The target, an L,D-transpeptidase from Myxococcota: MKRLFSGLLFGCIILGFAGPAPAAATSGEAAPKIRLVVSKGKHEMTLYEGEQKGETFKVALGPGGAGHKHREGDKVTPVGRYHIIAKQASQDFRTFLRLDYPNAEDRKRFAELKKAGALPKGATIGGDIGIHGAPRAPEWKDVHKKYDWTWGCVALDDQEIDRLAKKVPVGTVVDIED

The starting design, a 76-residue minibinder: MTTKEQIKKVLEKAAKVRPNKEGADFLYLYLKDKFGNLEEDRYEFEYEFWENDDGSTGQEFEASGPDSFRFRSERK

A model of the two together, with the target as the first chain:
Amino acid sequence: MKRLFSGLLFGCIILGFAGPAPAAATSGEAAPKIRLVVSKGKHEMTLYEGEQKGETFKVALGPGGAGHKHREGDKVTPVGRYHIIAKQASQDFRTFLRLDYPNAEDRKRFAELKKAGALPKGATIGGDIGIHGAPRAPEWKDVHKKYDWTWGCVALDDQEIDRLAKKVPVGTVVDIED
Amino acid sequence: MTTKEQIKKVLEKAAKVRPNKEGADFLYLYLKDKFGNLEEDRYEFEYEFWENDDGSTGQEFEASGPDSFRFRSERK
Repeated sequence: MKRLFSGLLFGCIILGFAGPAPAAATSGEAAPKIRLVVSKGKHEMTLYEGEQKGETFKVALGPGGAGHKHREGDKVTPVGRYHIIAKQASQDFRTFLRLDYPNAEDRKRFAELKKAGALPKGATIGGDIGIHGAPRAPEWKDVHKKYDWTWGCVALDDQEIDRLAKKVPVGTVVDIED
Repeated sequence: MTTKEQIKKVLEKAAKVRPNKEGADFLYLYLKDKFGNLEEDRYEFEYEFWENDDGSTGQEFEASGPDSFRFRSERK
């Protein structure tokens, strides 16, 4: 089977969502902090309030498999510690909770891979990774989690992204693990 | 209903929604799952997705099987 991406690439790179980066919460605050943990191997995301385990969501991921995301187009859901930096309405996916991929570790890894000649010529590190809702067509909403169909994002059902977006502030830690 | 007609019905329903890159990938996986492993009347699929300068998007699926065809849609 062959997959072709043809036609003019038109503005797919979203630049300029220049919302301020949330401050890292290093103060040792006593109030429970909300954290999201994605297990790629289990296809699950769990919300924690401090140490208390909350809701667990089944998720769809990118088909690029285990390990770190290395570049645009590898369709890997990135491994690492990220933060929600924006909450946006999405015409295509209900709500988009944008992550700060690439983080510092991703940038360092990309630079090392580039120096080592381990990237295709012209490769970019990528962006536009987030947590979002289901595809818009009604017949897909109940089945989309059967497939790893994203380009690296984490997909929920629409009701789930609605609930999640109300609970998690900008700055929420999202840990993505294999 | 023939397998071709079933595939066309899926593609027609998908065409009511503006195409996007990830949605096209999902549709491909869905079609492959439903029609790619049949003992008879098996179809294989390829697709393209594009964005136009006016912000509209399009997709085209090629269904290769006993009665091959293409299905193209564009939408704002």

The site was built largely from target loops and was rich in aromatic residues, including Phe93, Trp140, Tyr147, Trp149 and Trp151, with charges supplied by Lys75, Asp92 and Lys146. The binder met it mainly through its second helix. All structures here were computed, so every effect on binding is a prediction and not a measurement. Each mutant was made from, and compared with, the best design so far, called the template.

The first mutant, K76R, changed the binder's C-terminal residue, which had no steady contact with the target. Predicted binding was essentially unchanged, and the starting design remained the template. The mutant could not be placed reliably on the target, so there was no structural lesson to draw.

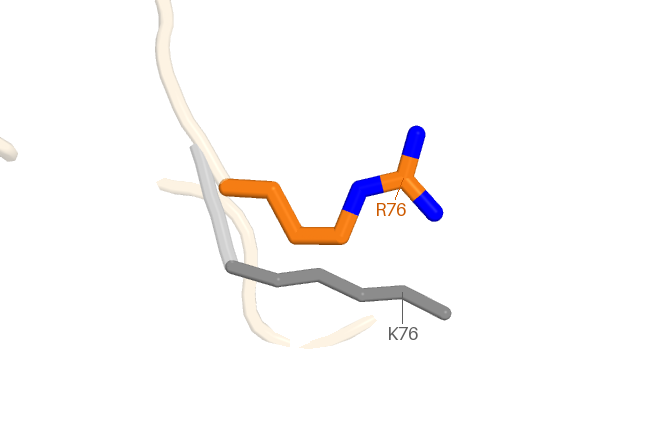
K76R, with no target residue near enough to draw; close-ups show the old side chain in gray, the new one in orange and target residues in blue. These views use one predicted model apiece and draw its polar contacts as dashes; the text follows the consensus of the predictions, so the two can differ.

K21R and L29F came together in the second helix. Lys21 had packed against target Phe5 and Trp151, and Leu29 against target Tyr147 and Trp149. The pair was predicted to strengthen binding, and this mutant became the template. Arg21 kept the contact with Trp151, while Phe29 kept both aromatic partners and also reached target Pro63. The binder shifted: its Glu22 gained a hydrogen bond to target His132 and contact with Cys153, and its Asn20 met target Phe93, while contacts with target Glu139 and Ala137 were lost. The larger ring at position 29 may have covered the aromatic surface better, but neither mutation could be credited alone.

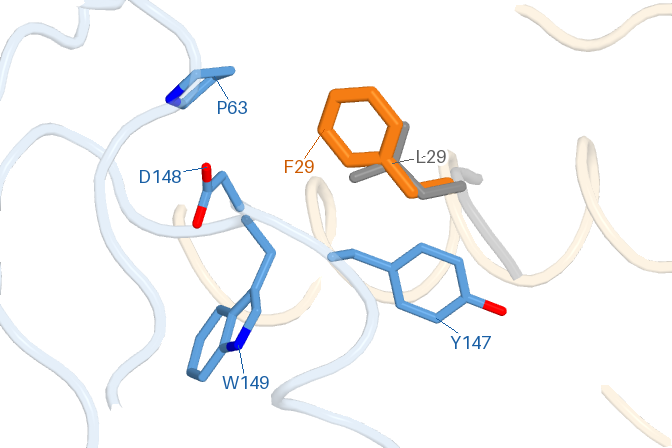
L29F with target Pro63, Tyr147, Asp148 and Trp149.

The next mutant combined T2S, at a loop residue without a steady target partner, with R21K, which restored lysine where arginine had lain against target Trp151. It was a poorer predicted binder and was dropped. No dependable pose emerged. Arginine's flat guanidinium group may suit a tryptophan ring better than lysine's amine does, although a contribution from T2S could not be excluded.

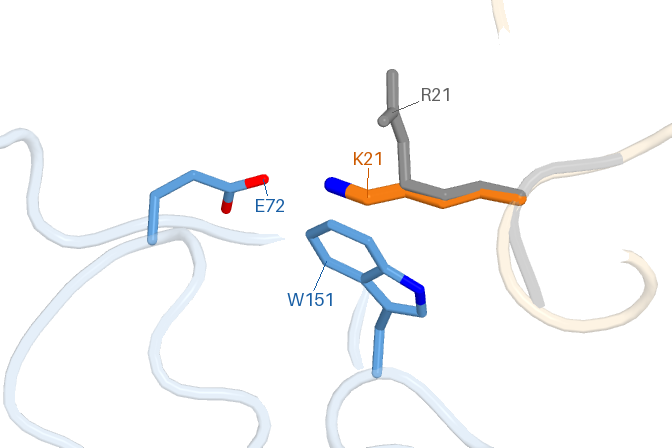
R21K, overlaid on the template's pose, with target Glu72 and Trp151.

N20F altered the loop just before the second helix, where Asn20 had touched target Asp92 and Phe93. Predicted binding was sharply reduced, and the mutant's position on the target was uncertain. A bulky, nonpolar ring may have fitted badly beside the aspartate, or the loop may have needed asparagine to hold its shape.

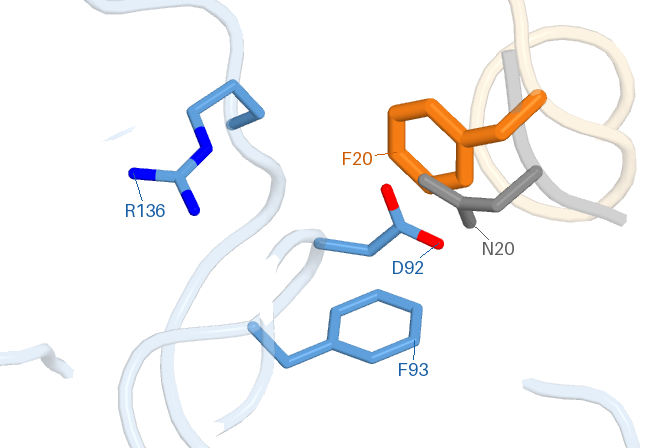
N20F with target Asp92, Phe93 and Arg136.

R21K was then paired with E22D. Arg21 had rested on target Trp151. Glu22 had packed among target Phe93, Trp149, Thr150, Trp151 and Cys153, with hydrogen bonds to His132 and the backbone of Trp151. This mutant was expected to be a much weaker binder, and it had no trustworthy pose. Aspartate keeps the charge but is one methylene shorter, so it may have fallen short of those hydrogen bonds. The larger loss than with T2S and R21K was consistent with that reading, without proving it.

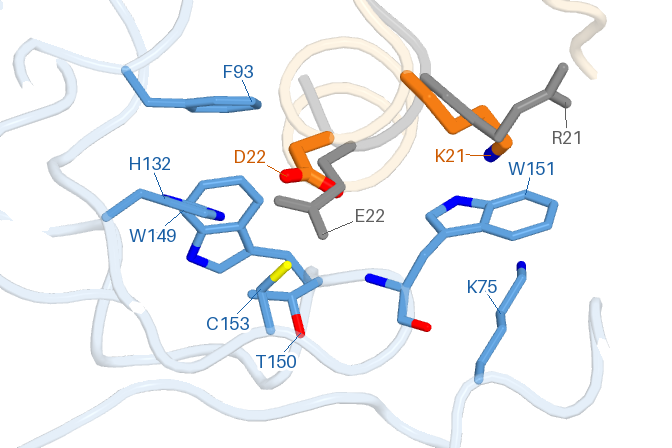
E22D and R21K, overlaid on the template's pose, with target residues including Phe93, His132, Trp151 and Cys153.

D25Q replaced a second-helix aspartate that had formed a salt bridge with target Lys75 and touched Trp151. The mutation was predicted to stabilize the complex greatly, and it joined K21R and L29F in the template. Gln25 hydrogen-bonded to target Lys75 and to the backbone of Trp149 and Thr150, and it packed against Lys75 and Trp149. Binder Lys13 also regained target Glu139, and binder Phe29 reached target Asp148. Glutamine is longer than aspartate and can donate hydrogen bonds as well as accept them. Engaging the target's backbone in this way was probably worth more than the salt bridge it replaced.

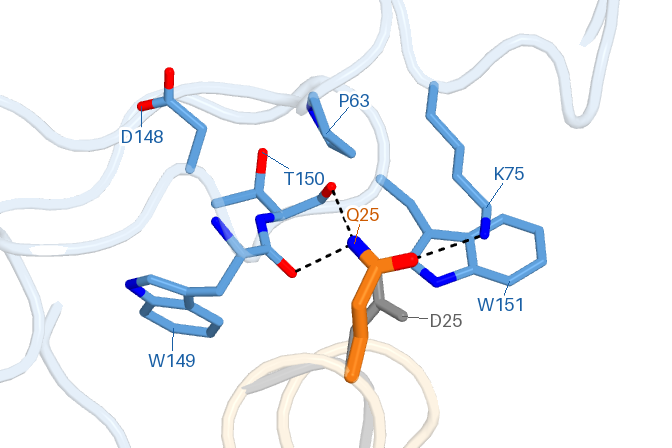
D25Q with target Pro63, Lys75, Asp148, Trp149, Thr150 and Trp151.

V10I and L38D changed a first-helix valine that only grazed target Trp140 and a loop leucine with no lasting target contact. Predicted binding stayed about the same, and the template was kept. Ile10 still only brushed the tryptophan and Asp38 found no partner, so neither appeared to add useful contact.

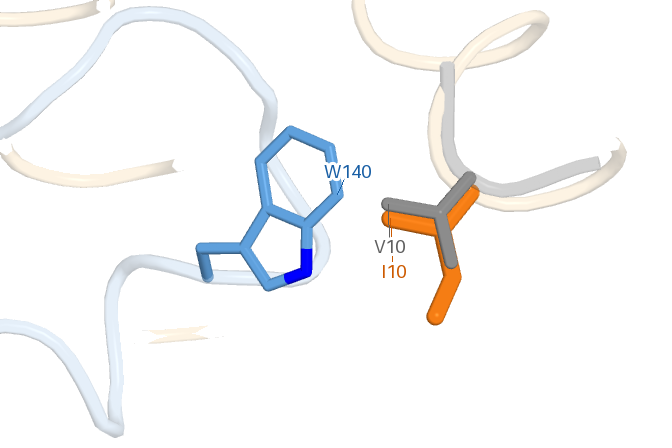
V10I with target Trp140.

E22Y and F26D both fell in the second helix. Glu22 had hydrogen-bonded to target His132 and the Trp151 backbone, while Phe26 had nestled among target Pro135, Trp140, His144, Tyr147 and Trp149. Together the mutations were predicted to weaken binding severely, and no clear binding mode was found. Tyrosine may have been too large for the glutamate's place, and aspartate would have brought a charge into a largely nonpolar pocket. Either could have explained the loss.

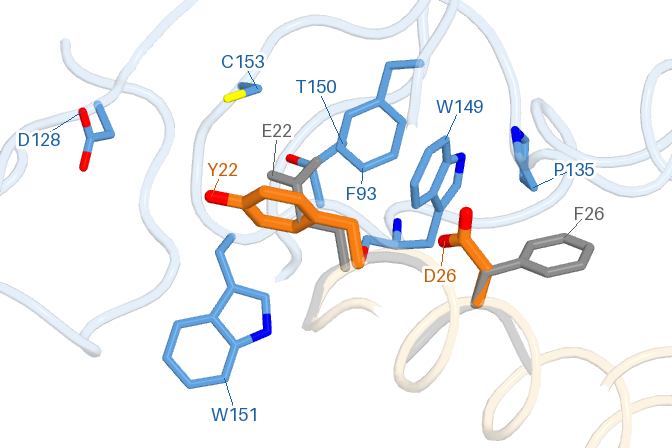
E22Y and F26D, overlaid on the template's pose, with target residues including Phe93, Pro135, Trp149 and Trp151.

A63S, in the second strand, was combined with K76R at the C-terminus. Neither original residue had engaged the target steadily. The result was a far poorer predicted binder. Both new residues stayed out of the interface, while binder Arg18 gained a hydrogen bond to target Gln91 and binder Arg21 a salt bridge to target Glu72. These contacts did not explain the loss. K76R alone had been neutral, which cast suspicion on A63S, but that had been on a different template.

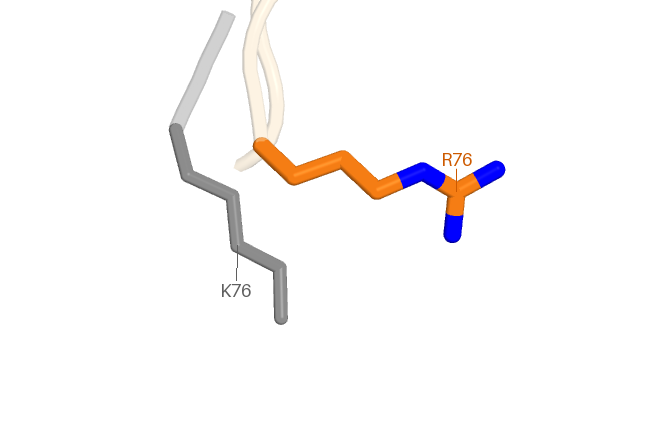
K76R, with the template overlaid on the mutant's pose and no target residue near enough to draw.

E22F changed only the glutamate that had linked target His132 and the Trp151 backbone. Predicted binding was greatly reduced, and the mutant could not be positioned with confidence. This single mutation showed that position 22 mattered in its own right. Although the surroundings were aromatic, they probably required a slender side chain with a hydrogen-bonding tip, which phenylalanine could not supply.

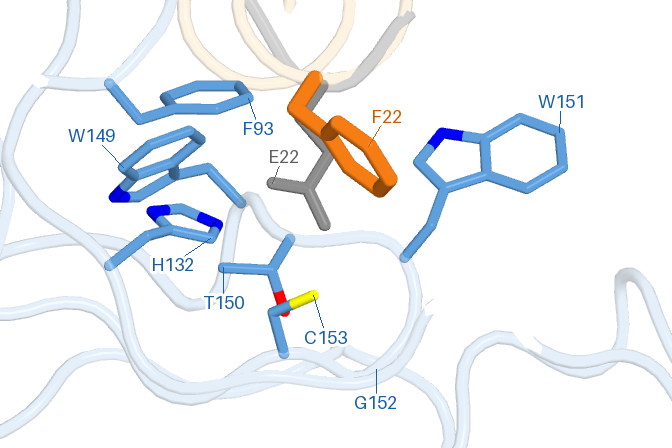
E22F, overlaid on the template's pose, with target residues including Phe93, His132, Trp149 and Trp151.

E22M and F26P replaced that same glutamate and the phenylalanine lying against target Trp140, Tyr147 and their neighbors. The pair was predicted to destabilize the complex markedly, and the pose was unresolved. Methionine offers similar reach without the carboxylate, while proline removes the aromatic ring and tends to disrupt a helix. Their effects could not be separated.

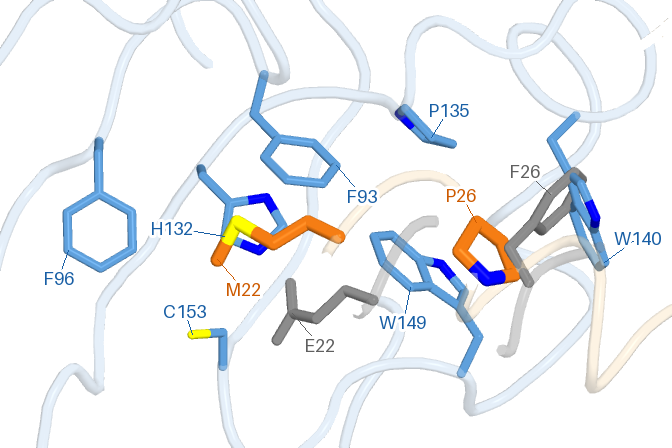
E22M and F26P with target residues including Phe93, His132, Pro135, Trp140 and Trp149.

F71Y added a hydroxyl to a third-strand residue with no regular target contact. It left predicted binding much as it was and was not carried forward. Tyr71 likewise found no partner, which probably explained the tolerance. Elsewhere, binder Arg21 gained a salt bridge to target Glu72, and binder Lys13 lost its packing against target Glu139.

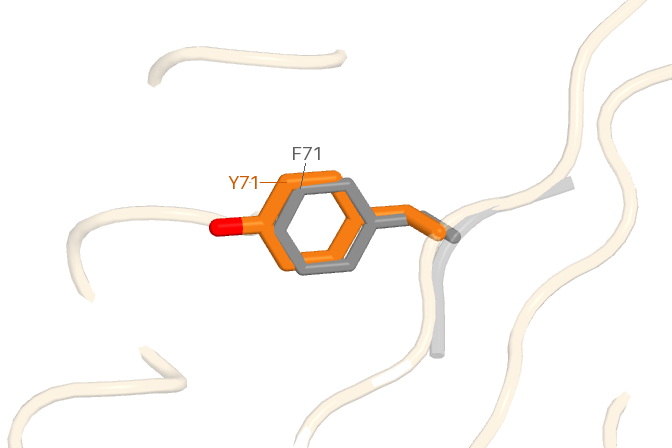
F71Y, with no target residue close enough to show.

E40D shortened an acidic loop residue that had lain outside the interface. Predicted binding was effectively unchanged, so the template stood. Asp40 made no steady contact either, suggesting that side-chain length mattered little here.

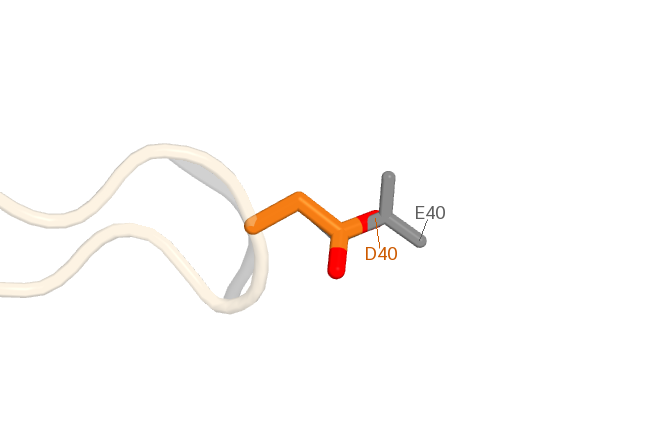
E40D, with no target residue within drawing range.

F26I put a branched aliphatic side chain in place of the ring that had touched target Pro135, Trp140, His144, Tyr147 and Trp149. The mutant was expected to be a far weaker binder. Ile26 no longer reached His144 or Tyr147, and the pose shifted. Binder Arg18 lost its salt bridge to target Asp92, and binder Lys13 and Ala14 came away from target Glu139 and Trp140. New contacts between binder residues 49 to 51 and the target's N-terminus did not compensate. Hydrophobicity alone was apparently insufficient, and the pocket seemed to need the breadth of an aromatic ring.

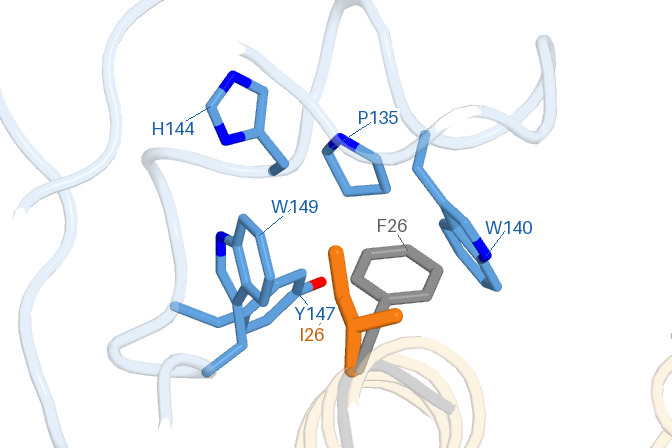
F26I, with the template overlaid on the mutant's pose, beside target Pro135, Trp140, His144, Tyr147 and Trp149.

E22D and Q25F altered two polar residues of the second helix. Glu22 had hydrogen-bonded to target His132 and Gln25 to target Lys75, and both had bonded to the target's backbone. Predicted binding was heavily reduced, with no reliable pose to inspect. A shorter acid and a ring without polar groups would plausibly have undone much of this network, though the share of each was unknown.

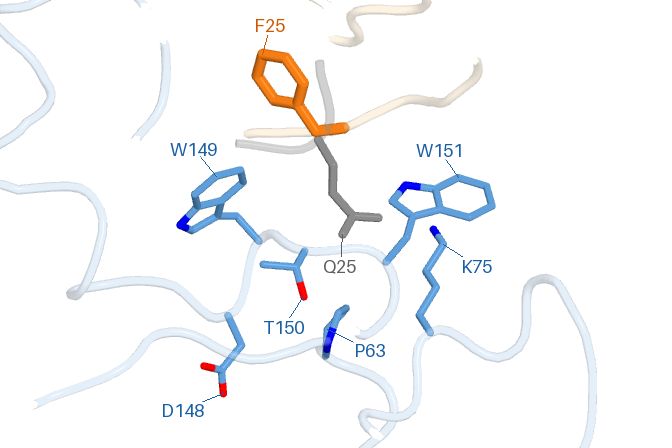
Q25F, overlaid on the template's pose, with target residues including Lys75, Trp149, Thr150 and Trp151.

E60L made a second-strand residue nonpolar at a position with no consistent target partner. The mutant was neither a better nor a poorer predicted binder and was not retained. Leu60 stayed clear of the interface. The salt bridge from binder Arg21 to target Glu72 appeared again, once more without evident benefit.

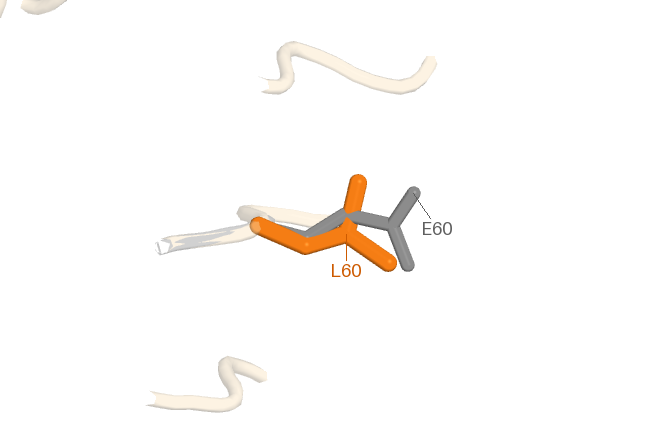
E60L, with no target residue near enough to draw.

D67E lengthened a loop aspartate that had made no sustained contact with the target. Predicted binding was about the same, and the template was left in place. Glu67 also lacked a partner, so the extra reach probably had nothing to act on.

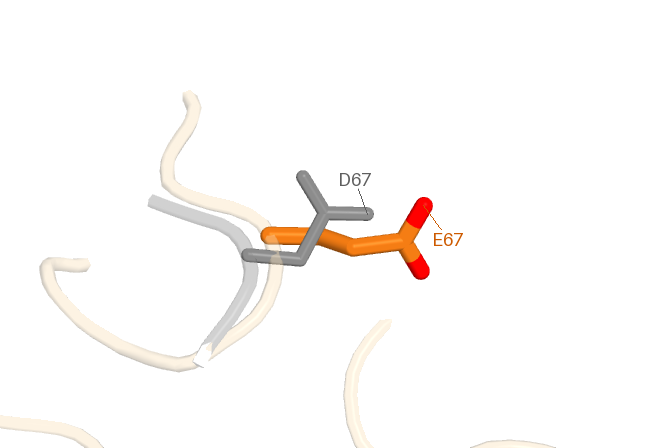
D67E, with no target residue close enough to show.

The best design overall carried K21R, D25Q and L29F and was a far better predicted binder than the starting design. Its sequence was: MTTKEQIKKVLEKAAKVRPNREGAQFLYFYLKDKFGNLEEDRYEFEYEFWENDDGSTGQEFEASGPDSFRFRSERK

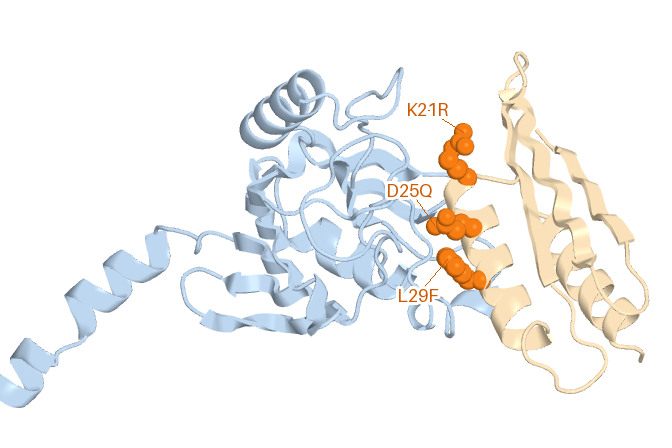
The whole final complex, with the target in pale blue, the binder in pale orange and the side chains changed by K21R, D25Q and L29F as orange spheres.

For this target, the predictions favored a helix that combined aromatic packing with hydrogen bonds to the backbone of target Trp149, Thr150 and Trp151. Binder Glu22 and Gln25 supplied those bonds and also engaged target His132 and Lys75, respectively. Binder Phe26 filled the pocket around target Trp140 and Tyr147. Single mutations supported all three choices. Binder Arg21, against target Trp151, and binder Phe29, against target Pro63, Tyr147 and Trp149, were favored as a pair. Around this core, binder Ala14, Leu27 and Tyr30 packed against target Trp140, and binder Lys13, Arg18 and Asp33 formed salt bridges with target Glu139, Asp92 and Lys146, respectively, although none of these binder positions was varied.

The predictions argued against phenylalanine in place of binder Asn20 and against giving up the ring of Phe26, and every mutant that replaced Glu22 was expected to bind far more weakly. Mutations away from the interface brought no predicted gain, and the pairing of A63S with K76R showed that they could not be assumed harmless.